Designing a minibinder against ParM

The target is the chromosome segregation protein ParM from Pectobacteriaceae.

Target sequence: MRISKNQRNVLFLLYAIEQKKGHQHFVTATALFSMISRNRSTTLYTNHLRTSCHTLHKNGFFEQYRDEQLKLSYALTEQGRLAALTIYNETAKNPS

Starting binder sequence: SKEEKDEARFFKDAGKFLDAFEVVEEEQVDDLKSPSMQALQNAAGEFVDAREAELARRAAKAAQ

A model of the two together, with the target as the first chain:
């Protein structure tokens, strides 16, 4: 599966959070939208971001959780974590 | 050196992002307009920018 630049950025940021926490961590959709809205070169953040998160969940990269107020949260699956690890290592260290 | 400076910026921006995220989490903020959410937005953007710069540097080096 091909992962878009925006999807890679979401995976990268979630991985950094998970590494700090030391375990899987759910992040609200509101926080996710905030985290990636500034670094986008487009003005169509809301619908595209919702679609990207839905696609990542559908393709097995995200787990989805919806609370009693119907607020969405996402976390990395094992598959998502492996993808994020590759992406993170591309930026955190030289690949040698 | 420039390489050491870029690496230091990357880890500094990572730390700023993680600190801003913890503030949002502790305050249980759910409002994109709140100061803590705005700080998270900025810190995440800086961290992603630092990553993009590092990737561009590596791509240029690999092309030589």

All structures and binding outcomes here come from computer prediction, not from measurement.

What does V48L do in the binder's second helix, where valine rests against target N9 and L13? Predicted binding is improved, and this variant becomes the best design so far. Leucine keeps both contacts and also reaches target F12, so its extra length probably fills this largely hydrophobic patch better.

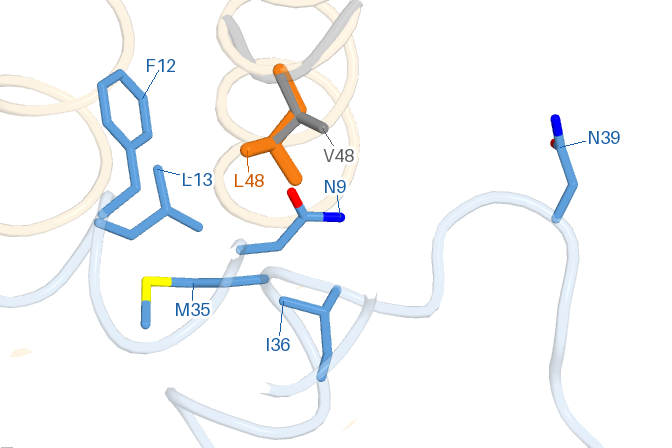
V48L is shown with the old side chain in gray, the new one in orange and target residues, including N9, F12 and L13, in blue. Here and below, any dashes link polar atoms that lie close in one sampled model; the text counts only contacts that most of the models share.

With L48 in place, what comes of N42Q, at a second-helix asparagine that only grazes target R38? Predicted binding is unchanged, and the edit is not kept. Glutamine is longer but makes the same marginal contact.

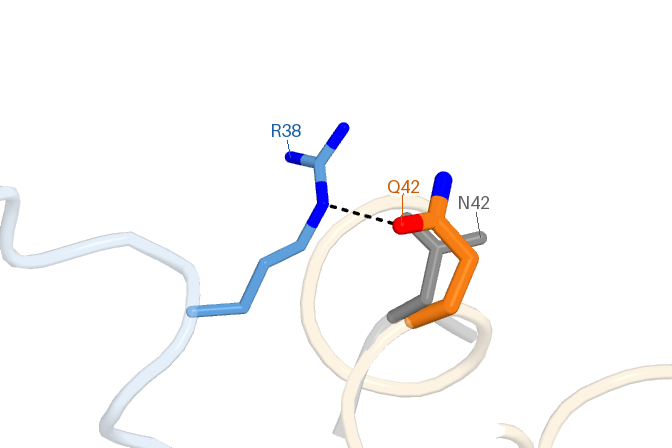
N42Q is shown beside target R38.

How does E25L fare in the first helix, where glutamate forms a salt bridge with target K21 and lies against target H25, hydrogen bonding to it? The edit is predicted to be harmless, but is not adopted. Leucine only brushes those partners, and binder Q41 loses touch with target R38. The glutamate's bonds may be worth little because water competes for them.

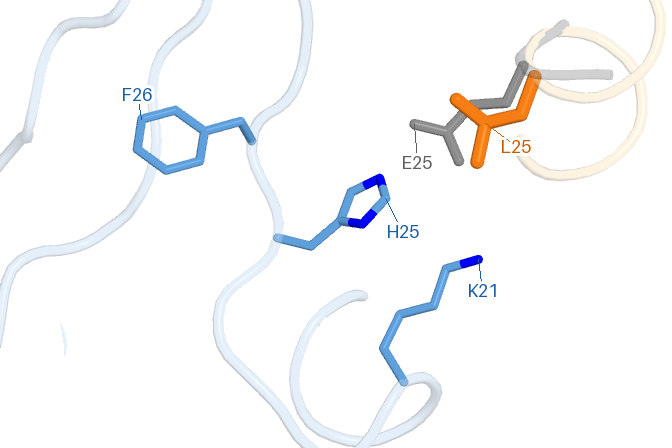
E25L is shown with target K21, H25 and F26.

What about Q41K, at a second-helix glutamine that meets target S34, S37 and R38 and hydrogen bonds to S37? Predicted binding stays level, so Q41 remains. Lysine touches the same residues without the hydrogen bond, which suggests that the bond is dispensable.

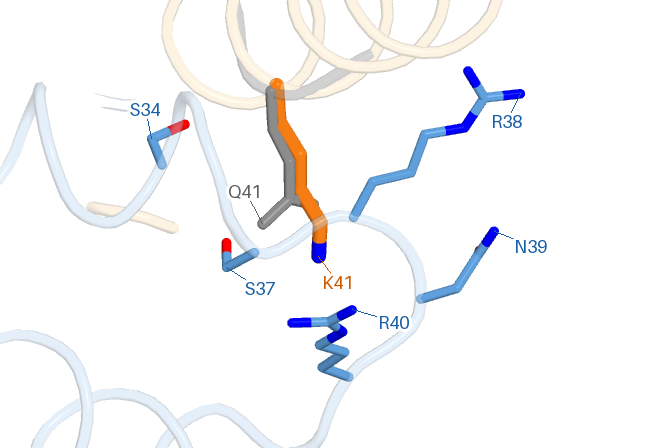
Q41K is shown with target S34, S37 and R38.

Does G45A matter, at a second-helix glycine in faint contact with target M35 and R38? It is predicted to be neutral and is set aside. Alanine hardly reaches them either, and binder Q41 no longer rests against target S37. Alanine generally suits helices better than glycine, but no benefit shows here.

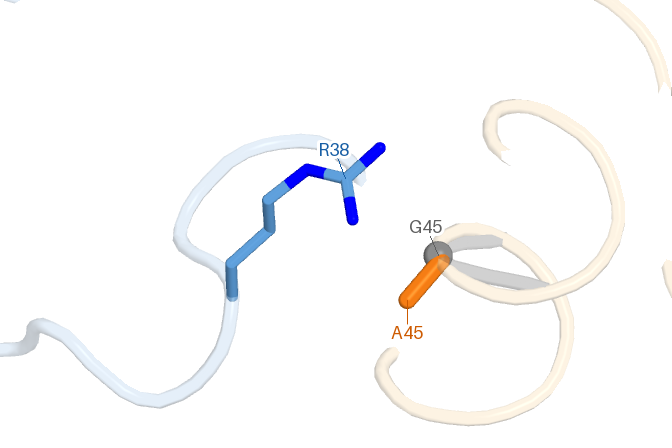
G45A is shown near target R38.

What happens with Q41R, which again replaces the glutamine lying along target S34, S37 and R38? Predicted binding matches that of the best design so far, which stands. Arginine keeps these neighbors and hydrogen bonds to the backbone of target S37, apparently an even trade.

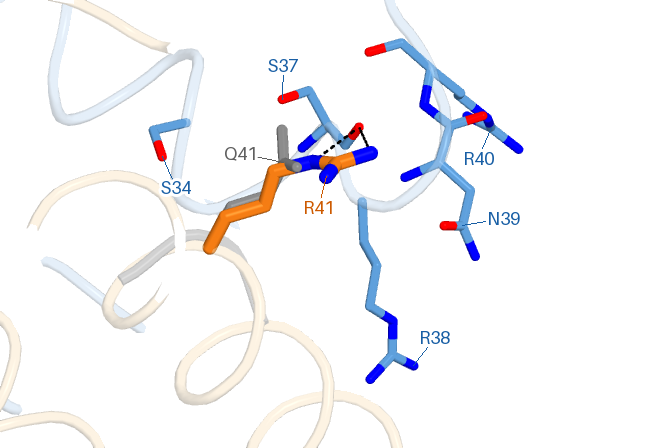
Q41R is shown with target S34, S37 and R38.

How does D49P/R58Q fare in the second helix? Binder D49 forms a salt bridge with target R38, while binder R58 touches target T91 and hydrogen bonds to the backbone of target E90. The pair is predicted to be harmful and is dropped. P49 has no stable contact, and Q58 only skims E90. Binder R51 also loses its bonds to target I87 and E90, and binder Q41 its packing against target S37. Proline may distort the helix as well as remove a salt bridge, but neither edit is tested alone.

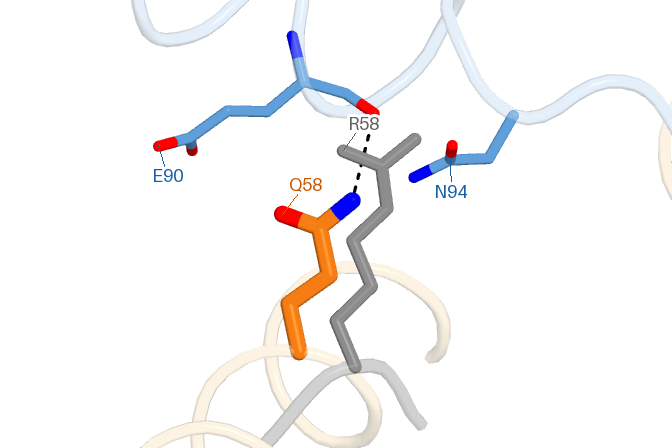
R58Q is shown near target E90 and N94, with the old binder laid onto the new pose.

What does N42Y do, putting an aromatic ring where asparagine scarcely meets target R38? Predicted binding is about the same, so N42 stays. Tyrosine is just as peripheral, and a new salt bridge between binder E46 and target R38 brings no evident gain.

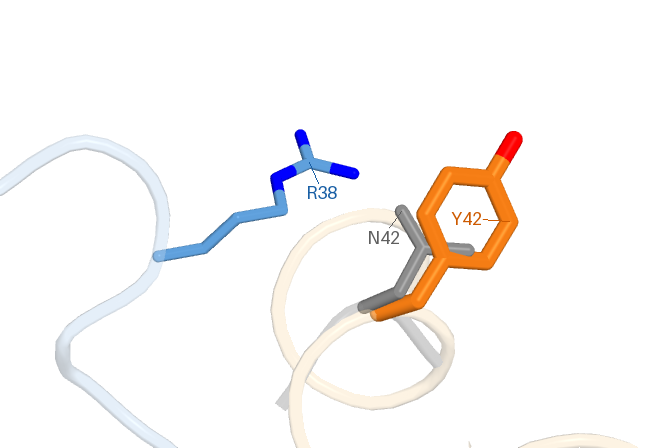
N42Y is shown beside target R38.

What follows from E25A, which trims away the glutamate bonded to target K21 and H25? The edit is predicted to be harmless, though it is not carried forward. Alanine has no lasting target contact, while binder L18 gains one with target A16. As with leucine, the result suggests that the design depends little on this glutamate.

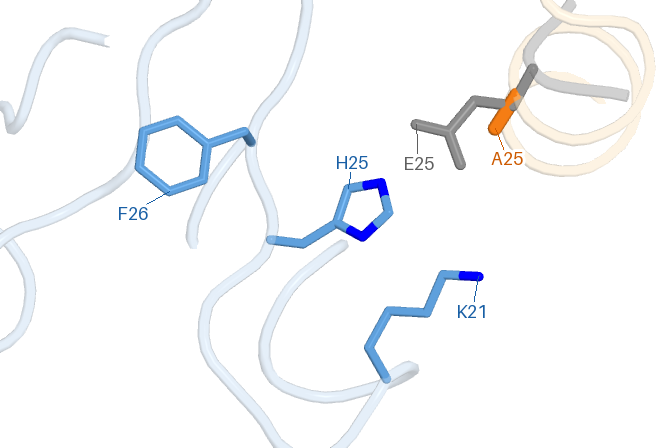
E25A is shown with target K21, H25 and F26.

How does R58F compare, replacing the arginine that touches target T91 and bonds to the backbone of target E90? Predicted binding is unchanged, and R58 is retained. Phenylalanine lies against T91 without that bond, while binder Q41 trades packing against target S37 for a hydrogen bond to the backbone of target S34. Arginine thus seems replaceable, which points toward D49P, without proof, as the trouble in the earlier pair.

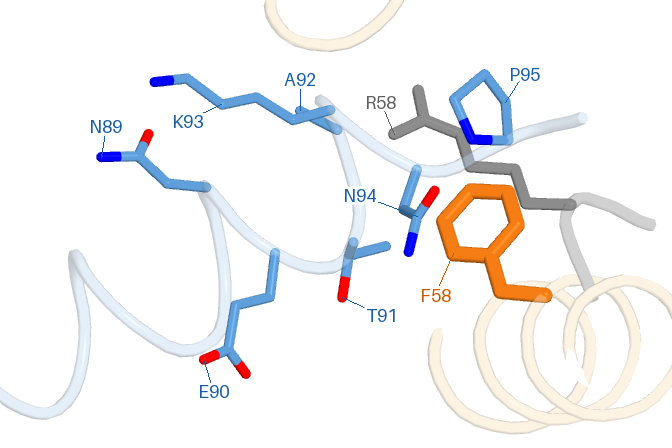
R58F is shown with target residues N89 through P95.

Does N42V make a difference at the asparagine on the fringe of target R38? No change in binding is predicted, and the edit is left out. Valine makes no steady contact, so this position probably contributes little.

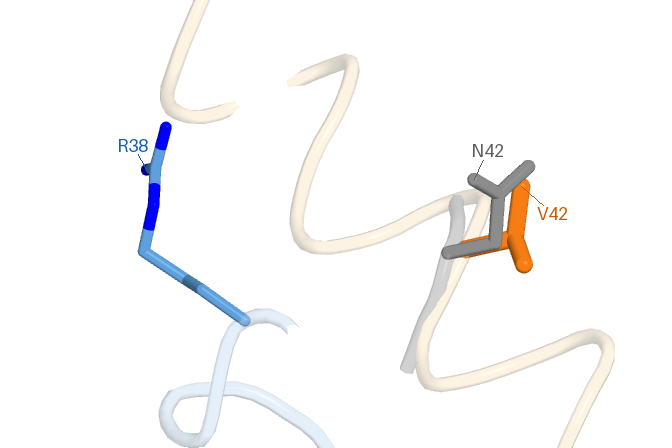
N42V is shown near target R38.

What is the effect of E46R/R58H in the second helix, where glutamate grazes target R38 and arginine meets target E90 and T91? The pair is predicted to be harmless, and the best design so far stays as it is. R46 has no regular partner, while H58 hydrogen bonds to the backbone of target T91 and touches target K93. These contacts may stand in for those of R58.

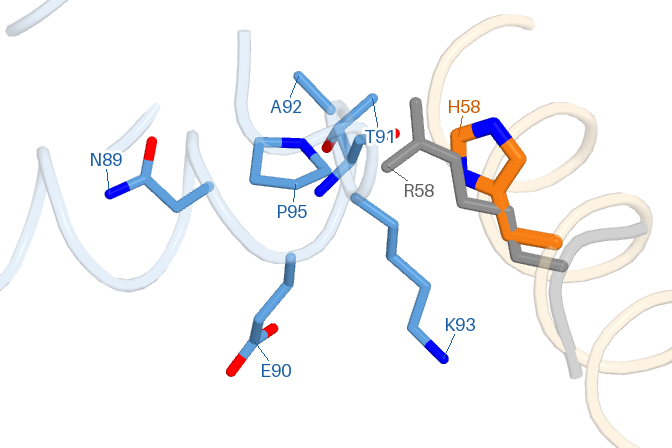
R58H is shown with target E90, T91 and K93.

What does Q41T do, shortening the side chain that spans target S34, S37 and R38? Predicted binding holds steady, and glutamine stays. Threonine touches S34 and R38 and hydrogen bonds to the backbone of S34. This stretch of the target seems to accept polar side chains of quite different lengths.

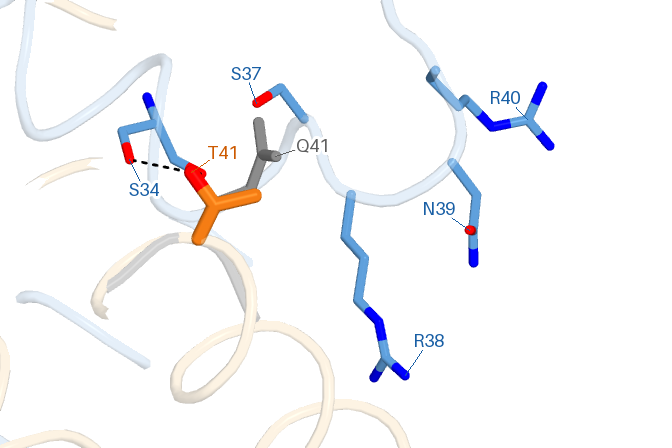
Q41T is shown with target S34, S37 and R38.

How does A44R fare, at a second-helix alanine nestled against target M35? Predicted binding is greatly reduced, and the edit is rejected. The binder can no longer be placed reliably on the target, so its new contacts are unknown. A long, charged side chain probably cannot fit the close hydrophobic space that a methyl group occupies.

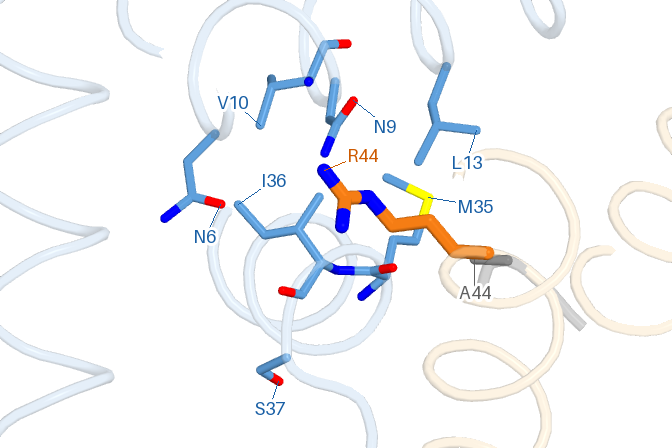
A44R is laid onto the earlier design's pose, with target L13, M35 and I36 among the residues drawn.

What comes of A14Q, at a first-helix alanine with no steady target contact? The edit is predicted to be helpful and joins V48L in the best design so far. Glutamine lies against target Y88 and hydrogen bonds to it. Its length and polar tip likely engage a partner that alanine cannot reach.

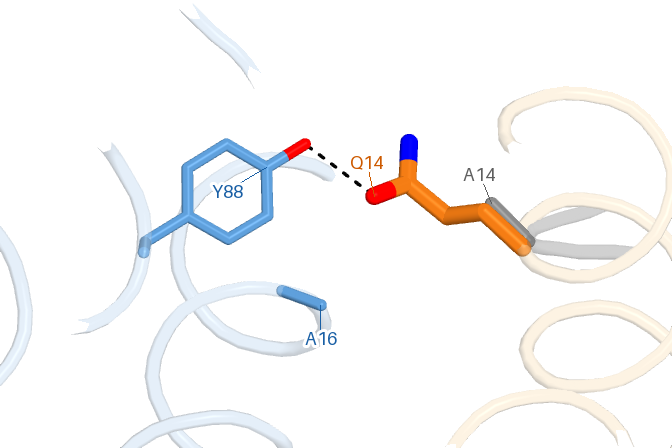
A14Q is shown with target A16 and Y88.

What happens with E54R, at a second-helix glutamate that rests against target T91? It is predicted to be very harmful, so E54 stays. No trustworthy bound arrangement emerges, and the old contact alone does not explain so large an effect. One possibility is that the reversed charge repels binder R51 and R58 on neighboring turns of the helix.

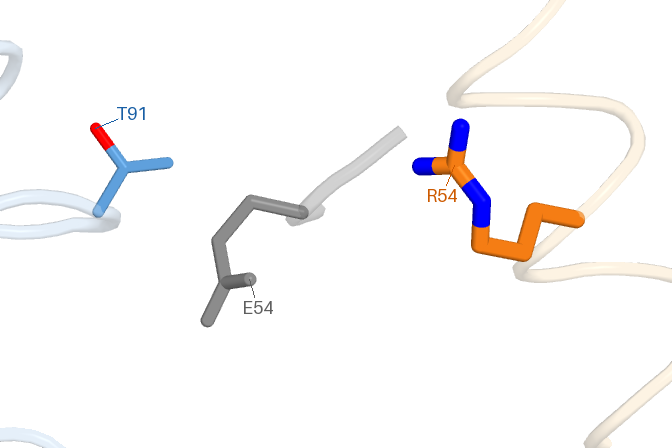
E54R is laid onto the earlier design's pose beside target T91.

How does E7L/L32P fare? Binder E7, in the first helix, has no stable target contact, while binder L32, in the loop between the helices, touches target T30 and S34. Predicted binding is improved, and both edits are kept. L7 meets target N94, and P32 retains only T30. Binder F11 gains contact with target A92, and binder Q41 shifts its hydrogen bond from target S37 to the backbone of target S34. Binder M37 loses its backbone hydrogen bond to S34, and binder E52 its salt bridge with target K5. Leucine may extend the packing and proline may stiffen the loop, but their contributions cannot be separated.

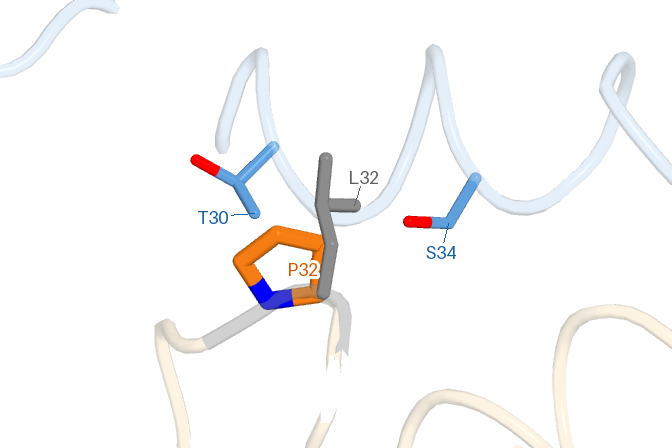
L32P is shown with target T30 and S34.

The best design overall carries E7L/A14Q/L32P/V48L. Its predicted binding is greatly improved over the start, and its interface is modelled with confidence.

Final binder sequence: SKEEKDLARFFKDQGKFLDAFEVVEEEQVDDPKSPSMQALQNAAGEFLDAREAELARRAAKAAQ

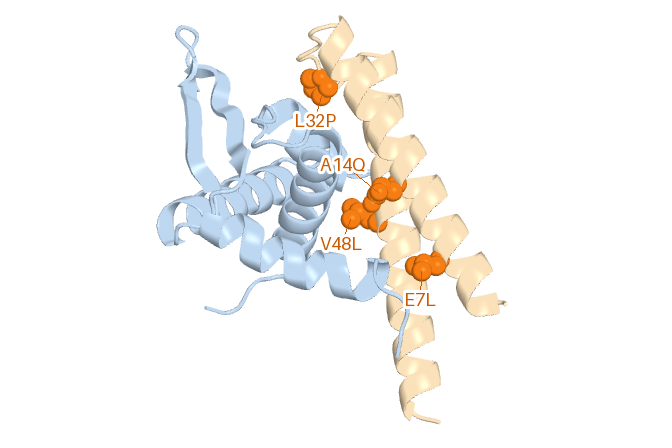
The whole final complex is shown with the target in pale blue, the binder in pale orange and the side chains of E7L/A14Q/L32P/V48L as orange spheres.

Against this target, the predictions favor a hydrophobic binder face covering target F12, L13, I17 and M35. Binder F10, F17, L18, F21, L40, A44, F47 and L48 supply it, although only positions 44 and 48 are varied here. Leucine is preferred to valine at 48, and small alanine is strongly preferred to arginine at 44. Beside this face, the predictions favor glutamine at 14 to reach target Y88, and leucine at 7 together with proline at loop position 32.

Binder positions 25, 41, 42, 45, 46 and 58 each accept some change without predicted gain, so a hydrogen bond or salt bridge in a model is not necessarily important. The changes to avoid are a bulky, charged residue at 44, arginine in place of glutamate at 54, and D49P/R58Q, whose likelier liability is a proline within the helix.